The target was a CBS domain-containing protein from Bacteria.

Target sequence: MSMKDTVKMALRKEPPAIGLDDSVEAAIEMLVAGCSTALVVMRGRELVGIVTASDLLHSLNRGDKPGTVTVAEVMSPCELITAKGTKSPCVQLDEDESVADALRIMEEAGTNHMLVSGAGGAVKGIAMMIDLLGQAVA

Starting binder sequence: MKVIKKKLLSLRMPNGKRVTAVLALEPADSGDGNTYTVESIKVFVSSNAKSSVEEVIEAVEELVGVPVKVKRINPDGTIDVIPEERLEVRN

Folding the sequences together gives this model.
Amino acid sequence: MSMKDTVKMALRKEPPAIGLDDSVEAAIEMLVAGCSTALVVMRGRELVGIVTASDLLHSLNRGDKPGTVTVAEVMSPCELITAKGTKSPCVQLDEDESVADALRIMEEAGTNHMLVSGAGGAVKGIAMMIDLLGQAVA
Amino acid sequence: MKVIKKKLLSLRMPNGKRVTAVLALEPADSGDGNTYTVESIKVFVSSNAKSSVEEVIEAVEELVGVPVKVKRINPDGTIDVIPEERLEVRN
Repeated sequence: MSMKDTVKMALRKEPPAIGLDDSVEAAIEMLVAGCSTALVVMRGRELVGIVTASDLLHSLNRGDKPGTVTVAEVMSPCELITAKGTKSPCVQLDEDESVADALRIMEEAGTNHMLVSGAGGAVKGIAMMIDLLGQAVA
Repeated sequence: MKVIKKKLLSLRMPNGKRVTAVLALEPADSGDGNTYTVESIKVFVSSNAKSSVEEVIEAVEELVGVPVKVKRINPDGTIDVIPEERLEVRN
């Protein structure tokens, strides 16, 4: 693996997006159509979370009706409100982190995706485990 | 019956670099379903970043708002940090 293998090289810069008020059914249809395992969740232009195939599966298995339950009700929100009342930023990983370190973090956290920041700290895209694995063996 | 939720957050270190922390969360007794206690924090200090243990503590304390201490510096370079007082967060 070369020293040039950073998350930036395998980043999905325009990940598929869905709105808070869209249904679980709509989210499932988007994942299937795009052959993807996660969608970024938007309130207008603001990124507010991620909804994964696992989130949608959990919703179905608990008996939710997918046409009536919204993405807002099943998603993983970006926010973590701390004891100080401050909100965590909607980023999880720096784009300059190595692919190897990113994969270690994914394994520790049990996640297949991470929101990635560029210079300035804004979300630049999403790292998917499958894309990072592809980069690791390239 | 231990269901530990993991949460990933980017930490801004005093040196301006960002590193990733993984928080281990347990559901709190409050019963609202969105409140968790922070059981532990693992900080992934990349091999490319020069970050001291003091910088890690400062960044974690700034984020969580309570004192923390280093439980262990692991052979892989990650740093295990725990709160010194009960810490609840909402997600």

Every structure and every verdict on binding given here was computed by structure prediction; none was measured.

The first candidate carried p.Phe44Leu. Phe44 sat on the binder's third strand, its ring against Arg104, Ile105 and Glu108 of a target helix. The substitution was predicted to diminish binding, and the starting design remained the running best. Leu44 still met target Arg104 and Ile105 but no longer reached Glu108. The backbone of binder Ser47 gained a hydrogen bond to target Asp101, evidently without making up the difference. A smaller side chain with no ring probably covered this helix less well.

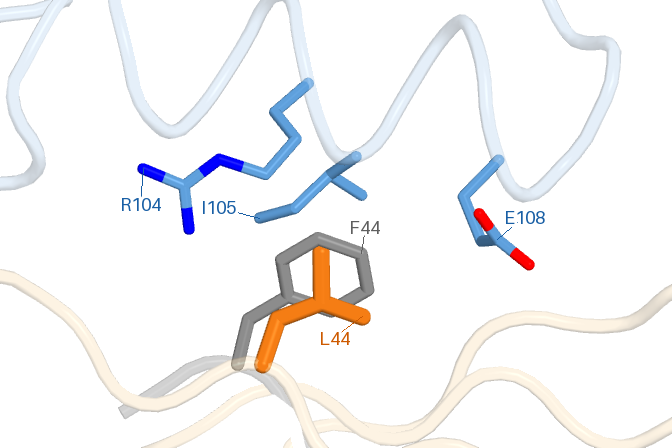
Close-up of p.Phe44Leu, with the old side chain in gray, the new one in orange and target residues Arg104, Ile105 and Glu108 in blue. Here and below, any dashes link polar atoms that lie close in one sampled model; the text follows the consensus of the predictions, so the two can differ.

Next came p.Asp76Ala. Asp76 lay in a binder loop and formed a salt bridge with target Arg104. Predicted binding was essentially unchanged, so the candidate was not carried forward. The alanine could not pair with the arginine's charge, but its backbone hydrogen-bonded to Arg104, and binder Ser46 gained a hydrogen bond to target Glu97. Binder Val22 lost its contact with Glu108. The new polar contacts may have offset the missing salt bridge.

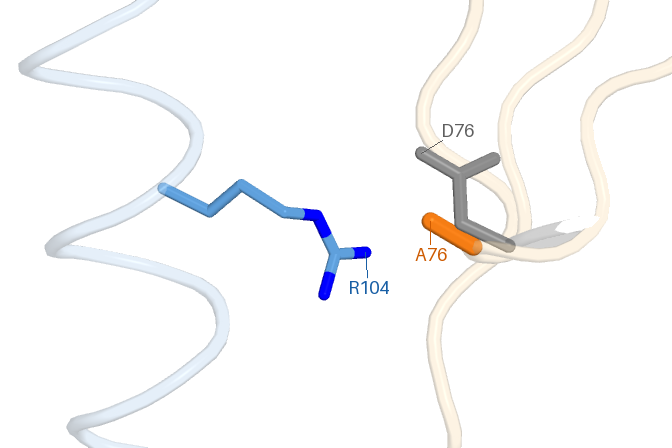
Close-up of p.Asp76Ala, with target residue Arg104.

The third candidate was p.Leu8Ile. Leu8, on the binder's first strand, was packed among target residues Gln92, Ile105, Ala109, Thr111 and Met114. The exchange was computed to be neutral, and the running best stood. Ile8 kept all of those neighbors except Thr111. The two side chains are equally greasy and nearly equal in size, which likely explains the small effect.

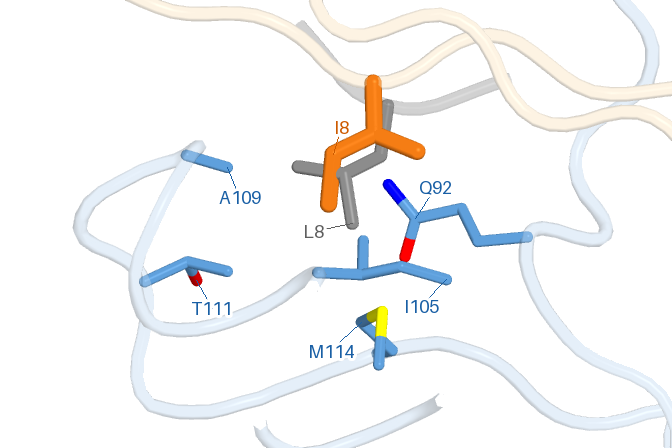
Close-up of p.Leu8Ile, with target residues Gln92, Ile105, Ala109, Thr111 and Met114.

In p.Leu63Met the change fell on the binder's first helix, where the backbone of Leu63 hydrogen-bonded to target Thr82. The candidate was predicted to bind about as well as the running best, which was kept. That backbone bond disappeared, and Met63 only grazed target Thr86. Elsewhere, binder Ser46 gained a hydrogen bond to target Glu97, while Leu8 lost Ala109. One flexible, nonpolar side chain had replaced another, so a small effect is plausible.

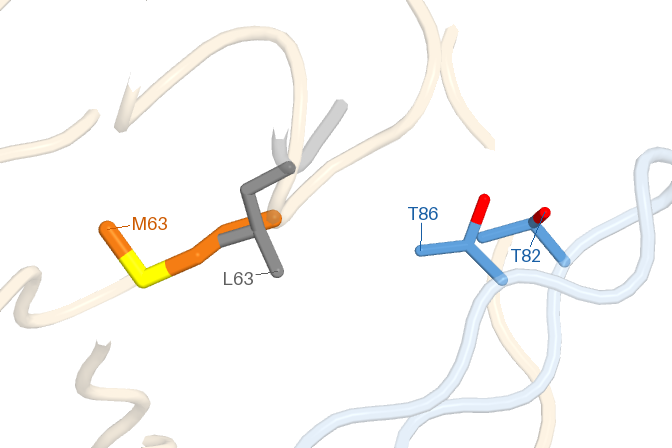
Close-up of p.Leu63Met, with target residues Thr82 and Thr86.

One position earlier on the same helix, p.Glu62Val was tried. Glu62 made a salt bridge with target Lys84, and its backbone hydrogen-bonded to the same lysine. Predicted binding was weaker, and the candidate was dropped. Val62 lost both interactions and made only slight contact with target Thr86. New hydrogen bonds from binder Ser46 to Glu97, and from Ser47 to Asp101, did not rescue it. The likely reason is that valine has no charge to offer the target's lysine.

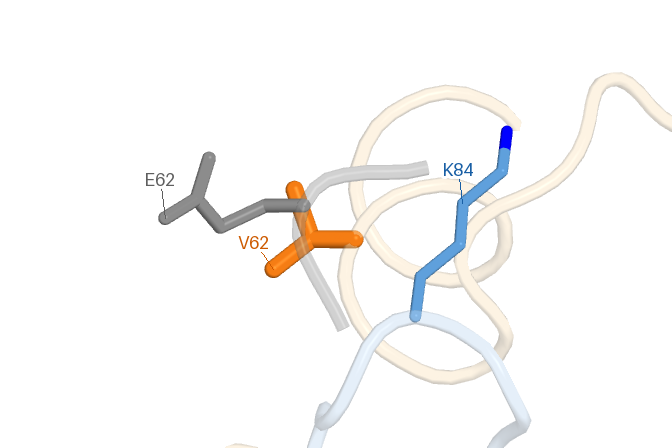
Close-up of p.Glu62Val, with target residue Lys84.

Two substitutions were then combined: p.Lys7Leu + p.Thr20Leu. On the first strand, the Lys7 side chain hydrogen-bonded to the backbone of target Pro77 and Cys78 and lay against Leu80. On the second strand, the Thr20 side chain hydrogen-bonded to the backbone of Gln92 and touched Ile105. The pair was computed to be strongly unfavorable, so the running best did not change. Leu7 kept only Leu80, while Leu20 met Leu93 and Ile105. Nearby, Ser10 gained a side-chain hydrogen bond to the backbone of Gln92 but lost its packing there, Leu8 traded Gln92 for Val91, and Leu9 lost Ser88. Leucine cannot replace side-chain hydrogen bonds, a probable cause, though the two changes cannot be separated.

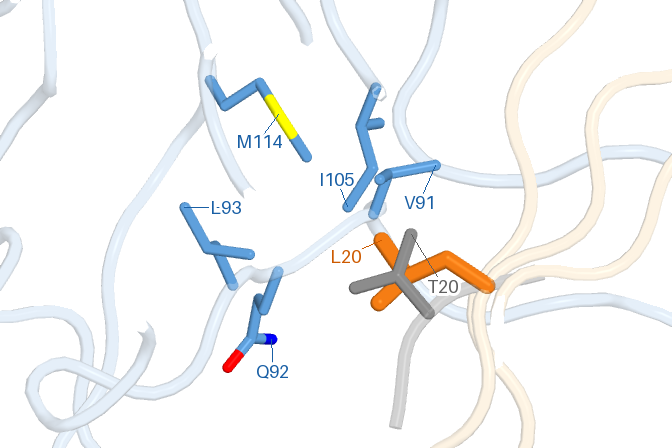
Close-up of p.Thr20Leu, with target residues Val91, Gln92, Leu93, Ile105 and Met114.

For p.Lys6Tyr, the starting point was a first-strand lysine that made a salt bridge with target Glu108, hydrogen-bonded to that residue's backbone and packed against Ala109. The substitution was predicted to leave binding much as it was, and the running best was retained. Tyr6 held on to Ala109 alone. The contacts do not explain why losing the salt bridge cost so little.

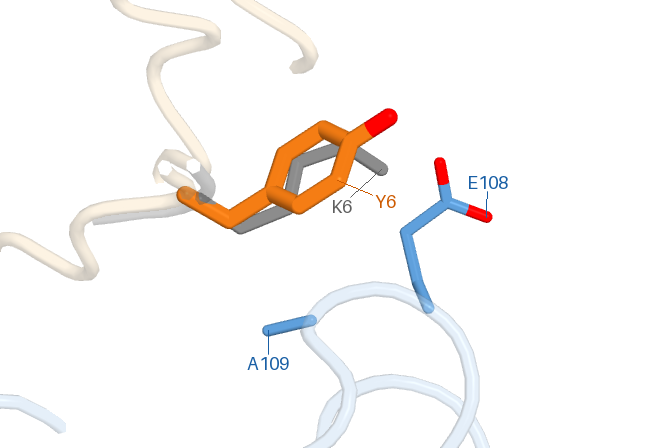
Close-up of p.Lys6Tyr, with target residues Glu108 and Ala109.

Another pair followed, p.Phe44Tyr + p.Ser47Gly. Phe44 covered target Arg104, Ile105 and Glu108, and Ser47, in a nearby loop, lightly touched Asp101. This candidate was predicted to bind worse than the running best and was set aside. Tyr44 kept all three of the phenylalanine's neighbors, whereas Gly47 had no steady contact with the target. The tyrosine's added polar group may have suited the site less well, but the loss of the serine could also have contributed.

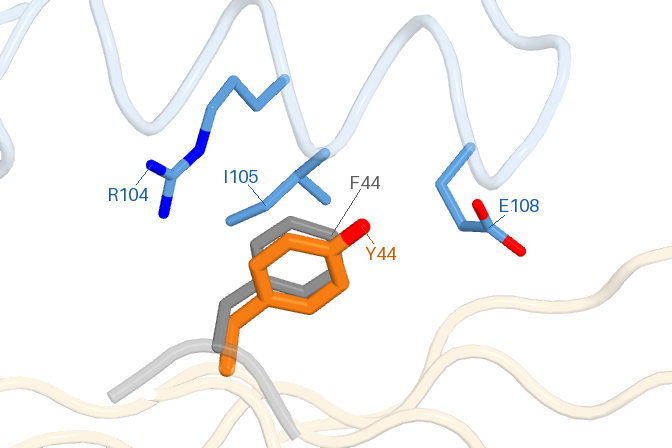
Close-up of p.Phe44Tyr, with target residues Arg104, Ile105 and Glu108.

Position 8 was revisited with p.Leu8Val. As before, Leu8 was packed against target Gln92, Ile105, Ala109, Thr111 and Met114. The substitution was predicted to boost binding, and this candidate became the running best. Val8 packed only against Gln92, with its backbone now hydrogen-bonded to that residue. The shorter side chain gave up four neighbors, so the contacts do not readily explain the gain.

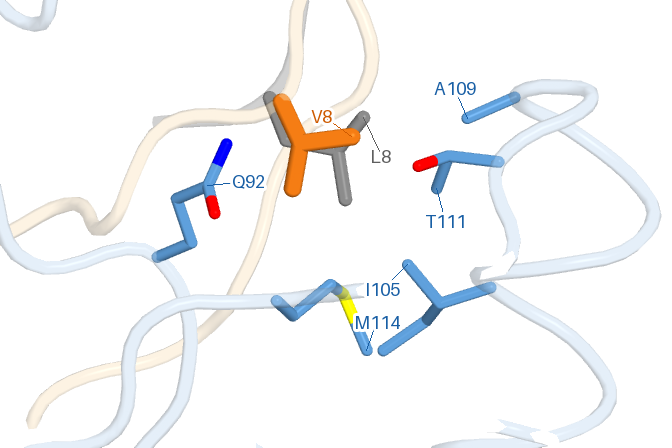
Close-up of p.Leu8Val, with target residues Gln92, Ile105, Ala109, Thr111 and Met114.

With Val8 in place, p.Leu63Phe + p.Glu88Ile was tested. Leu63 now rested against target Ser88, and Glu88, on the binder's sixth strand, shared a backbone-to-backbone hydrogen bond with target Ala83. Predicted binding was stronger again, and both substitutions were carried forward. Phe63 spread over target Leu80, Thr82, Thr86 and Ser88. Ile88 lost the backbone bond and only brushed Thr82 and Ala83. The backbone of binder Ser47 gained a hydrogen bond to Asp101, while Leu9 lost Ser88. The larger aromatic side chain at 63 is a plausible source of the gain, but the pair was never split.

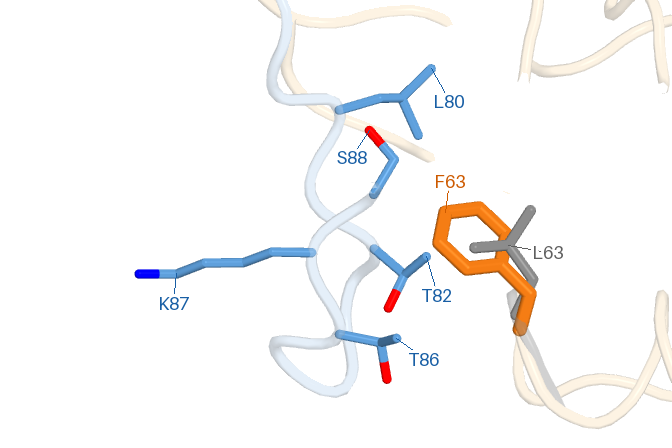
Close-up of p.Leu63Phe, with target residues Leu80, Thr82, Thr86, Lys87 and Ser88.

The next candidate joined p.Ser10Pro + p.Phe44Gln. Ser10, on the first strand, had a backbone-to-backbone hydrogen bond with target Val91 and packed on Val91 and Gln92; Phe44 held its usual place over Arg104, Ile105 and Glu108. Together the changes were computed to be unfavorable, and the running best was unaltered. Pro10 lost the backbone bond, though it touched Pro89, Val91 and Gln92. Gln44 hydrogen-bonded to Asp101 but kept only Ile105 from the old set. Binder Val8 and Thr20 each lost a hydrogen bond to Gln92, while Leu9 regained Ser88. Proline's limited capacity for backbone hydrogen bonding probably hurt, but the share due to Gln44 is unknown.

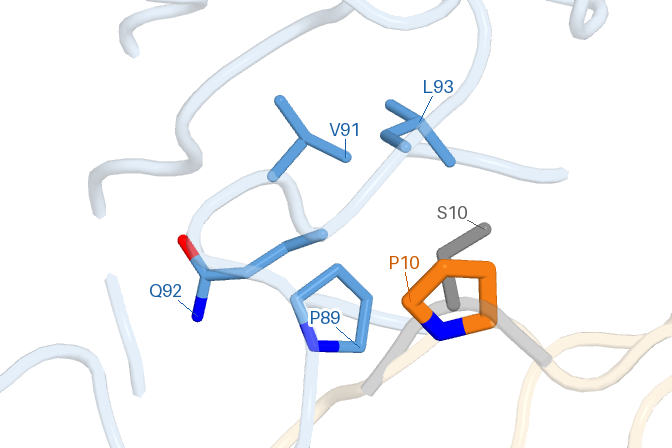
Close-up of p.Ser10Pro, with target residues Pro89, Val91, Gln92 and Leu93.

In p.Ser47Gln + p.Val64Thr, the first change replaced a loop serine whose backbone hydrogen-bonded to target Asp101, and the second a helix valine that lightly touched Thr82. Predicted binding held level, and the running best was kept. Gln47 merely skimmed Asp101, and Thr64 touched Thr82 as lightly as the valine had. Binder Leu9 gained Ser88, but Ser10 lost its backbone bond with Val91. Both positions made sparse contact to begin with, which may be why little changed.

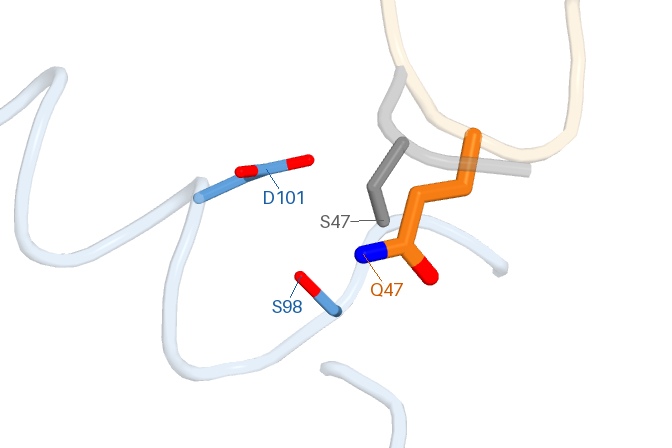
Close-up of p.Ser47Gln, with target residues Ser98 and Asp101.

The pair p.Leu23Ile + p.Asn91Phe came next. Leu23, on the second strand, barely met target Leu80, while the side chain of Asn91, the binder's final residue, hydrogen-bonded to the backbone of Pro77 and Glu79. The candidate was predicted to be on a par with the running best, which stayed in place. Ile23 packed on Leu80, and Phe91 on Pro77 and Leu80. Val8 gained Met114, but Phe63 lost Leu80 and Ser10 its backbone bond with Val91. Added nonpolar contact may have compensated for the lost hydrogen bonds.

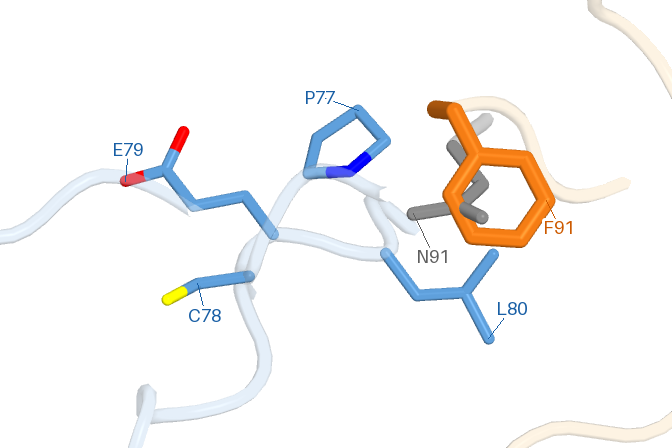
Close-up of p.Asn91Phe, with target residues Pro77, Cys78, Glu79 and Leu80.

Then p.Val8Leu restored the original residue at position 8, now alongside Phe63 and Ile88. Val8 had packed on target Gln92 and hydrogen-bonded to it through its backbone. The reversal was computed to make no clear difference, so Val8 was kept. Leu8 packed on Gln92, Ala109 and Met114, but its backbone bond was gone, as was that of Ser10 to Val91. The wider nonpolar contact may have balanced those losses.

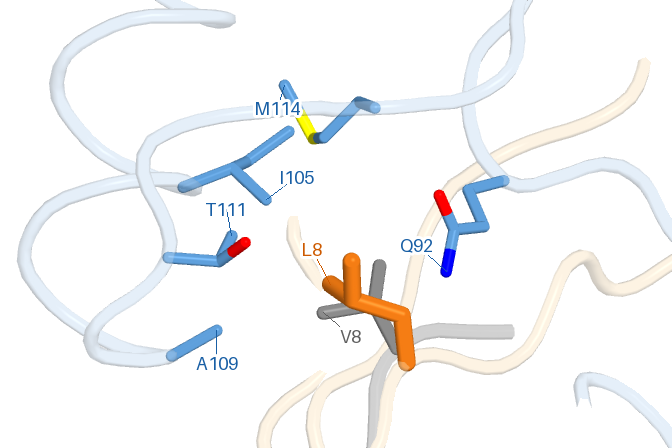
Close-up of p.Val8Leu, with target residues Gln92, Ile105, Ala109, Thr111 and Met114.

Both first-strand lysines were replaced in p.Lys6His + p.Lys7Leu. Lys6 paired with target Glu108 and packed on Ala109; Lys7 hydrogen-bonded to the backbone of Pro77 and Cys78 and lay on Leu80. The combination was predicted to diminish binding severely and was rejected. His6 hydrogen-bonded to the backbone of Ala109 and packed there, but the salt bridge was gone. Leu7 touched only Cys78, and Val8 swapped its backbone bond with Gln92 for contact with Met114. A nonpolar leucine could not supply Lys7's hydrogen bonds, a likely contributor, although the histidine's part was not isolated.

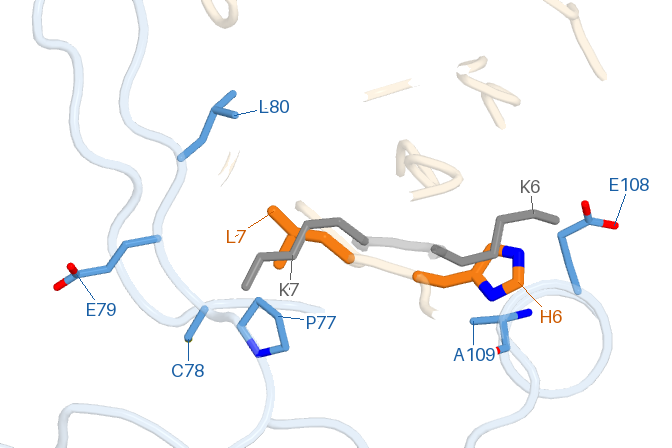
Close-up of p.Lys6His + p.Lys7Leu, with target residues Pro77, Cys78, Glu79, Leu80, Glu108 and Ala109.

At position 8 again, p.Val8Ile replaced the valine that packed on target Gln92 and bonded to it through the backbone. Predicted binding did not shift appreciably, and the running best stood. Ile8 preserved both interactions and added Ile105, Ala109 and Met114. It is a close nonpolar relative of valine, consistent with a neutral result, though the extra contacts brought no predicted benefit.

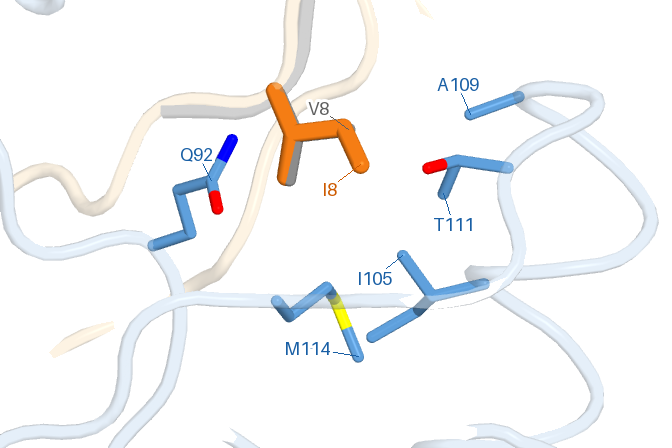
Close-up of p.Val8Ile, with target residues Gln92, Ile105, Ala109, Thr111 and Met114.

The candidate p.Val22Tyr + p.Asn91Ile altered the second strand and the binder's end. Val22 packed on target Glu108 and Ala109; the Asn91 side chain hydrogen-bonded to the backbone of Pro77 and Glu79. This pair was predicted to bind far worse, and the running best was untouched. Tyr22 met the same two residues as the valine, while Ile91 kept only packing on Pro77. Ser10 lost its backbone bond with Val91 and its contact with Gln92. Tyrosine's bulk may have been hard to accommodate beside the helix, but the effect of Ile91 cannot be ruled out.

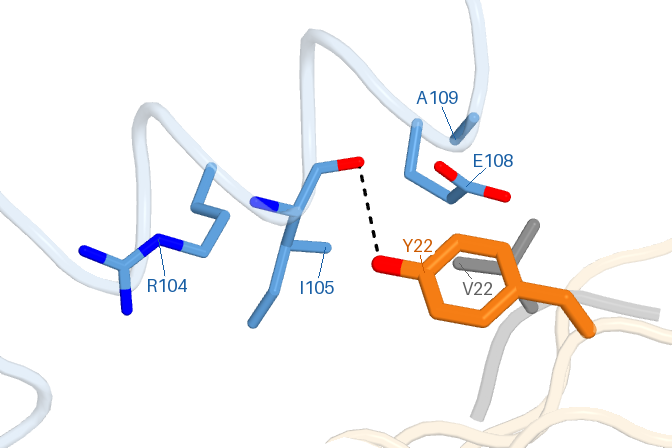
Close-up of p.Val22Tyr, with target residues Arg104, Ile105, Glu108 and Ala109.

Finally, p.Ser10Asn changed the first-strand serine that packed on target Val91 and Gln92 and shared a backbone-to-backbone hydrogen bond with Val91. The substitution was predicted to be neutral and was not adopted. Asn10 packed on the same two residues, but the backbone bond was absent. Exchanging one modest polar side chain for another probably disturbed little else.

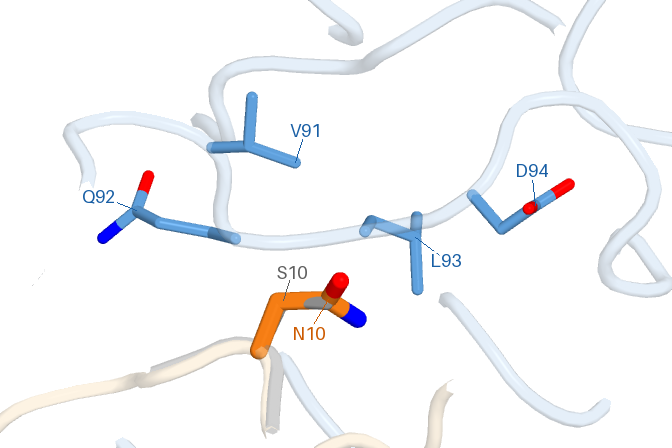
Close-up of p.Ser10Asn, with target residues Val91, Gln92, Leu93 and Asp94.

The overall best was therefore the running best with p.Leu8Val + p.Leu63Phe + p.Glu88Ile, predicted to bind better than the starting design.

Final binder sequence: MKVIKKKVLSLRMPNGKRVTAVLALEPADSGDGNTYTVESIKVFVSSNAKSSVEEVIEAVEEFVGVPVKVKRINPDGTIDVIPEERLIVRN

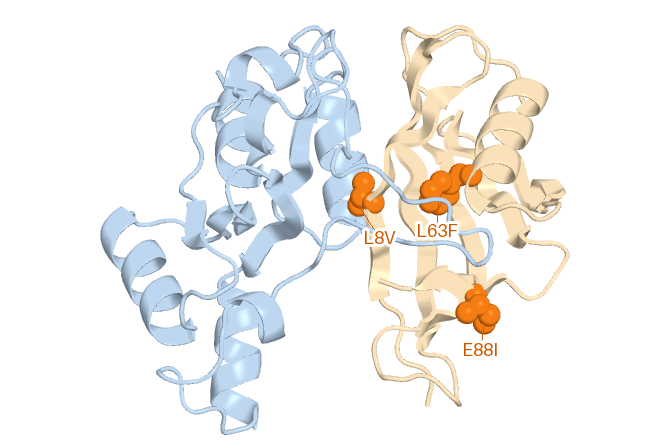
The whole final complex, with the target in pale blue, the binder in pale orange and the side chains that differ from the start shown as orange spheres.

Taken together, the predictions favor a binder that lays a flat aromatic residue on the target helix around Arg104, Ile105 and Glu108. Phe44 did this, and leucine there was unfavorable; tyrosine and glutamine also fell short, though each was tested with a partner. Beside that helix, a small nonpolar residue such as Val22 looks safer than tyrosine, with the caveat that position 91 changed at the same time.

Along the target's 77–92 stretch, polar contacts appear to matter. Lys7 is best kept for the backbone of Pro77 and Cys78, since leucine featured in both severe losses involving this position, each time with a second change. Thr20 is also worth keeping for the backbone of Gln92, on similarly shared evidence. An acidic residue at 62 suits Lys84, and valine there was unfavorable. Phenylalanine at 63 is favored over leucine, provided its gain did not come from Ile88.

Other positions were more forgiving. Position 8 accepts valine, isoleucine or leucine, and valine's early advantage did not reappear when it was reversed later. Lys6 tolerated tyrosine, Asp76 tolerated alanine, and Ser10 tolerated asparagine, while proline at 10 is best avoided, with some doubt because position 44 changed with it. The broader caution is that a new contact did not guarantee stronger predicted binding, nor did a lost one always weaken it.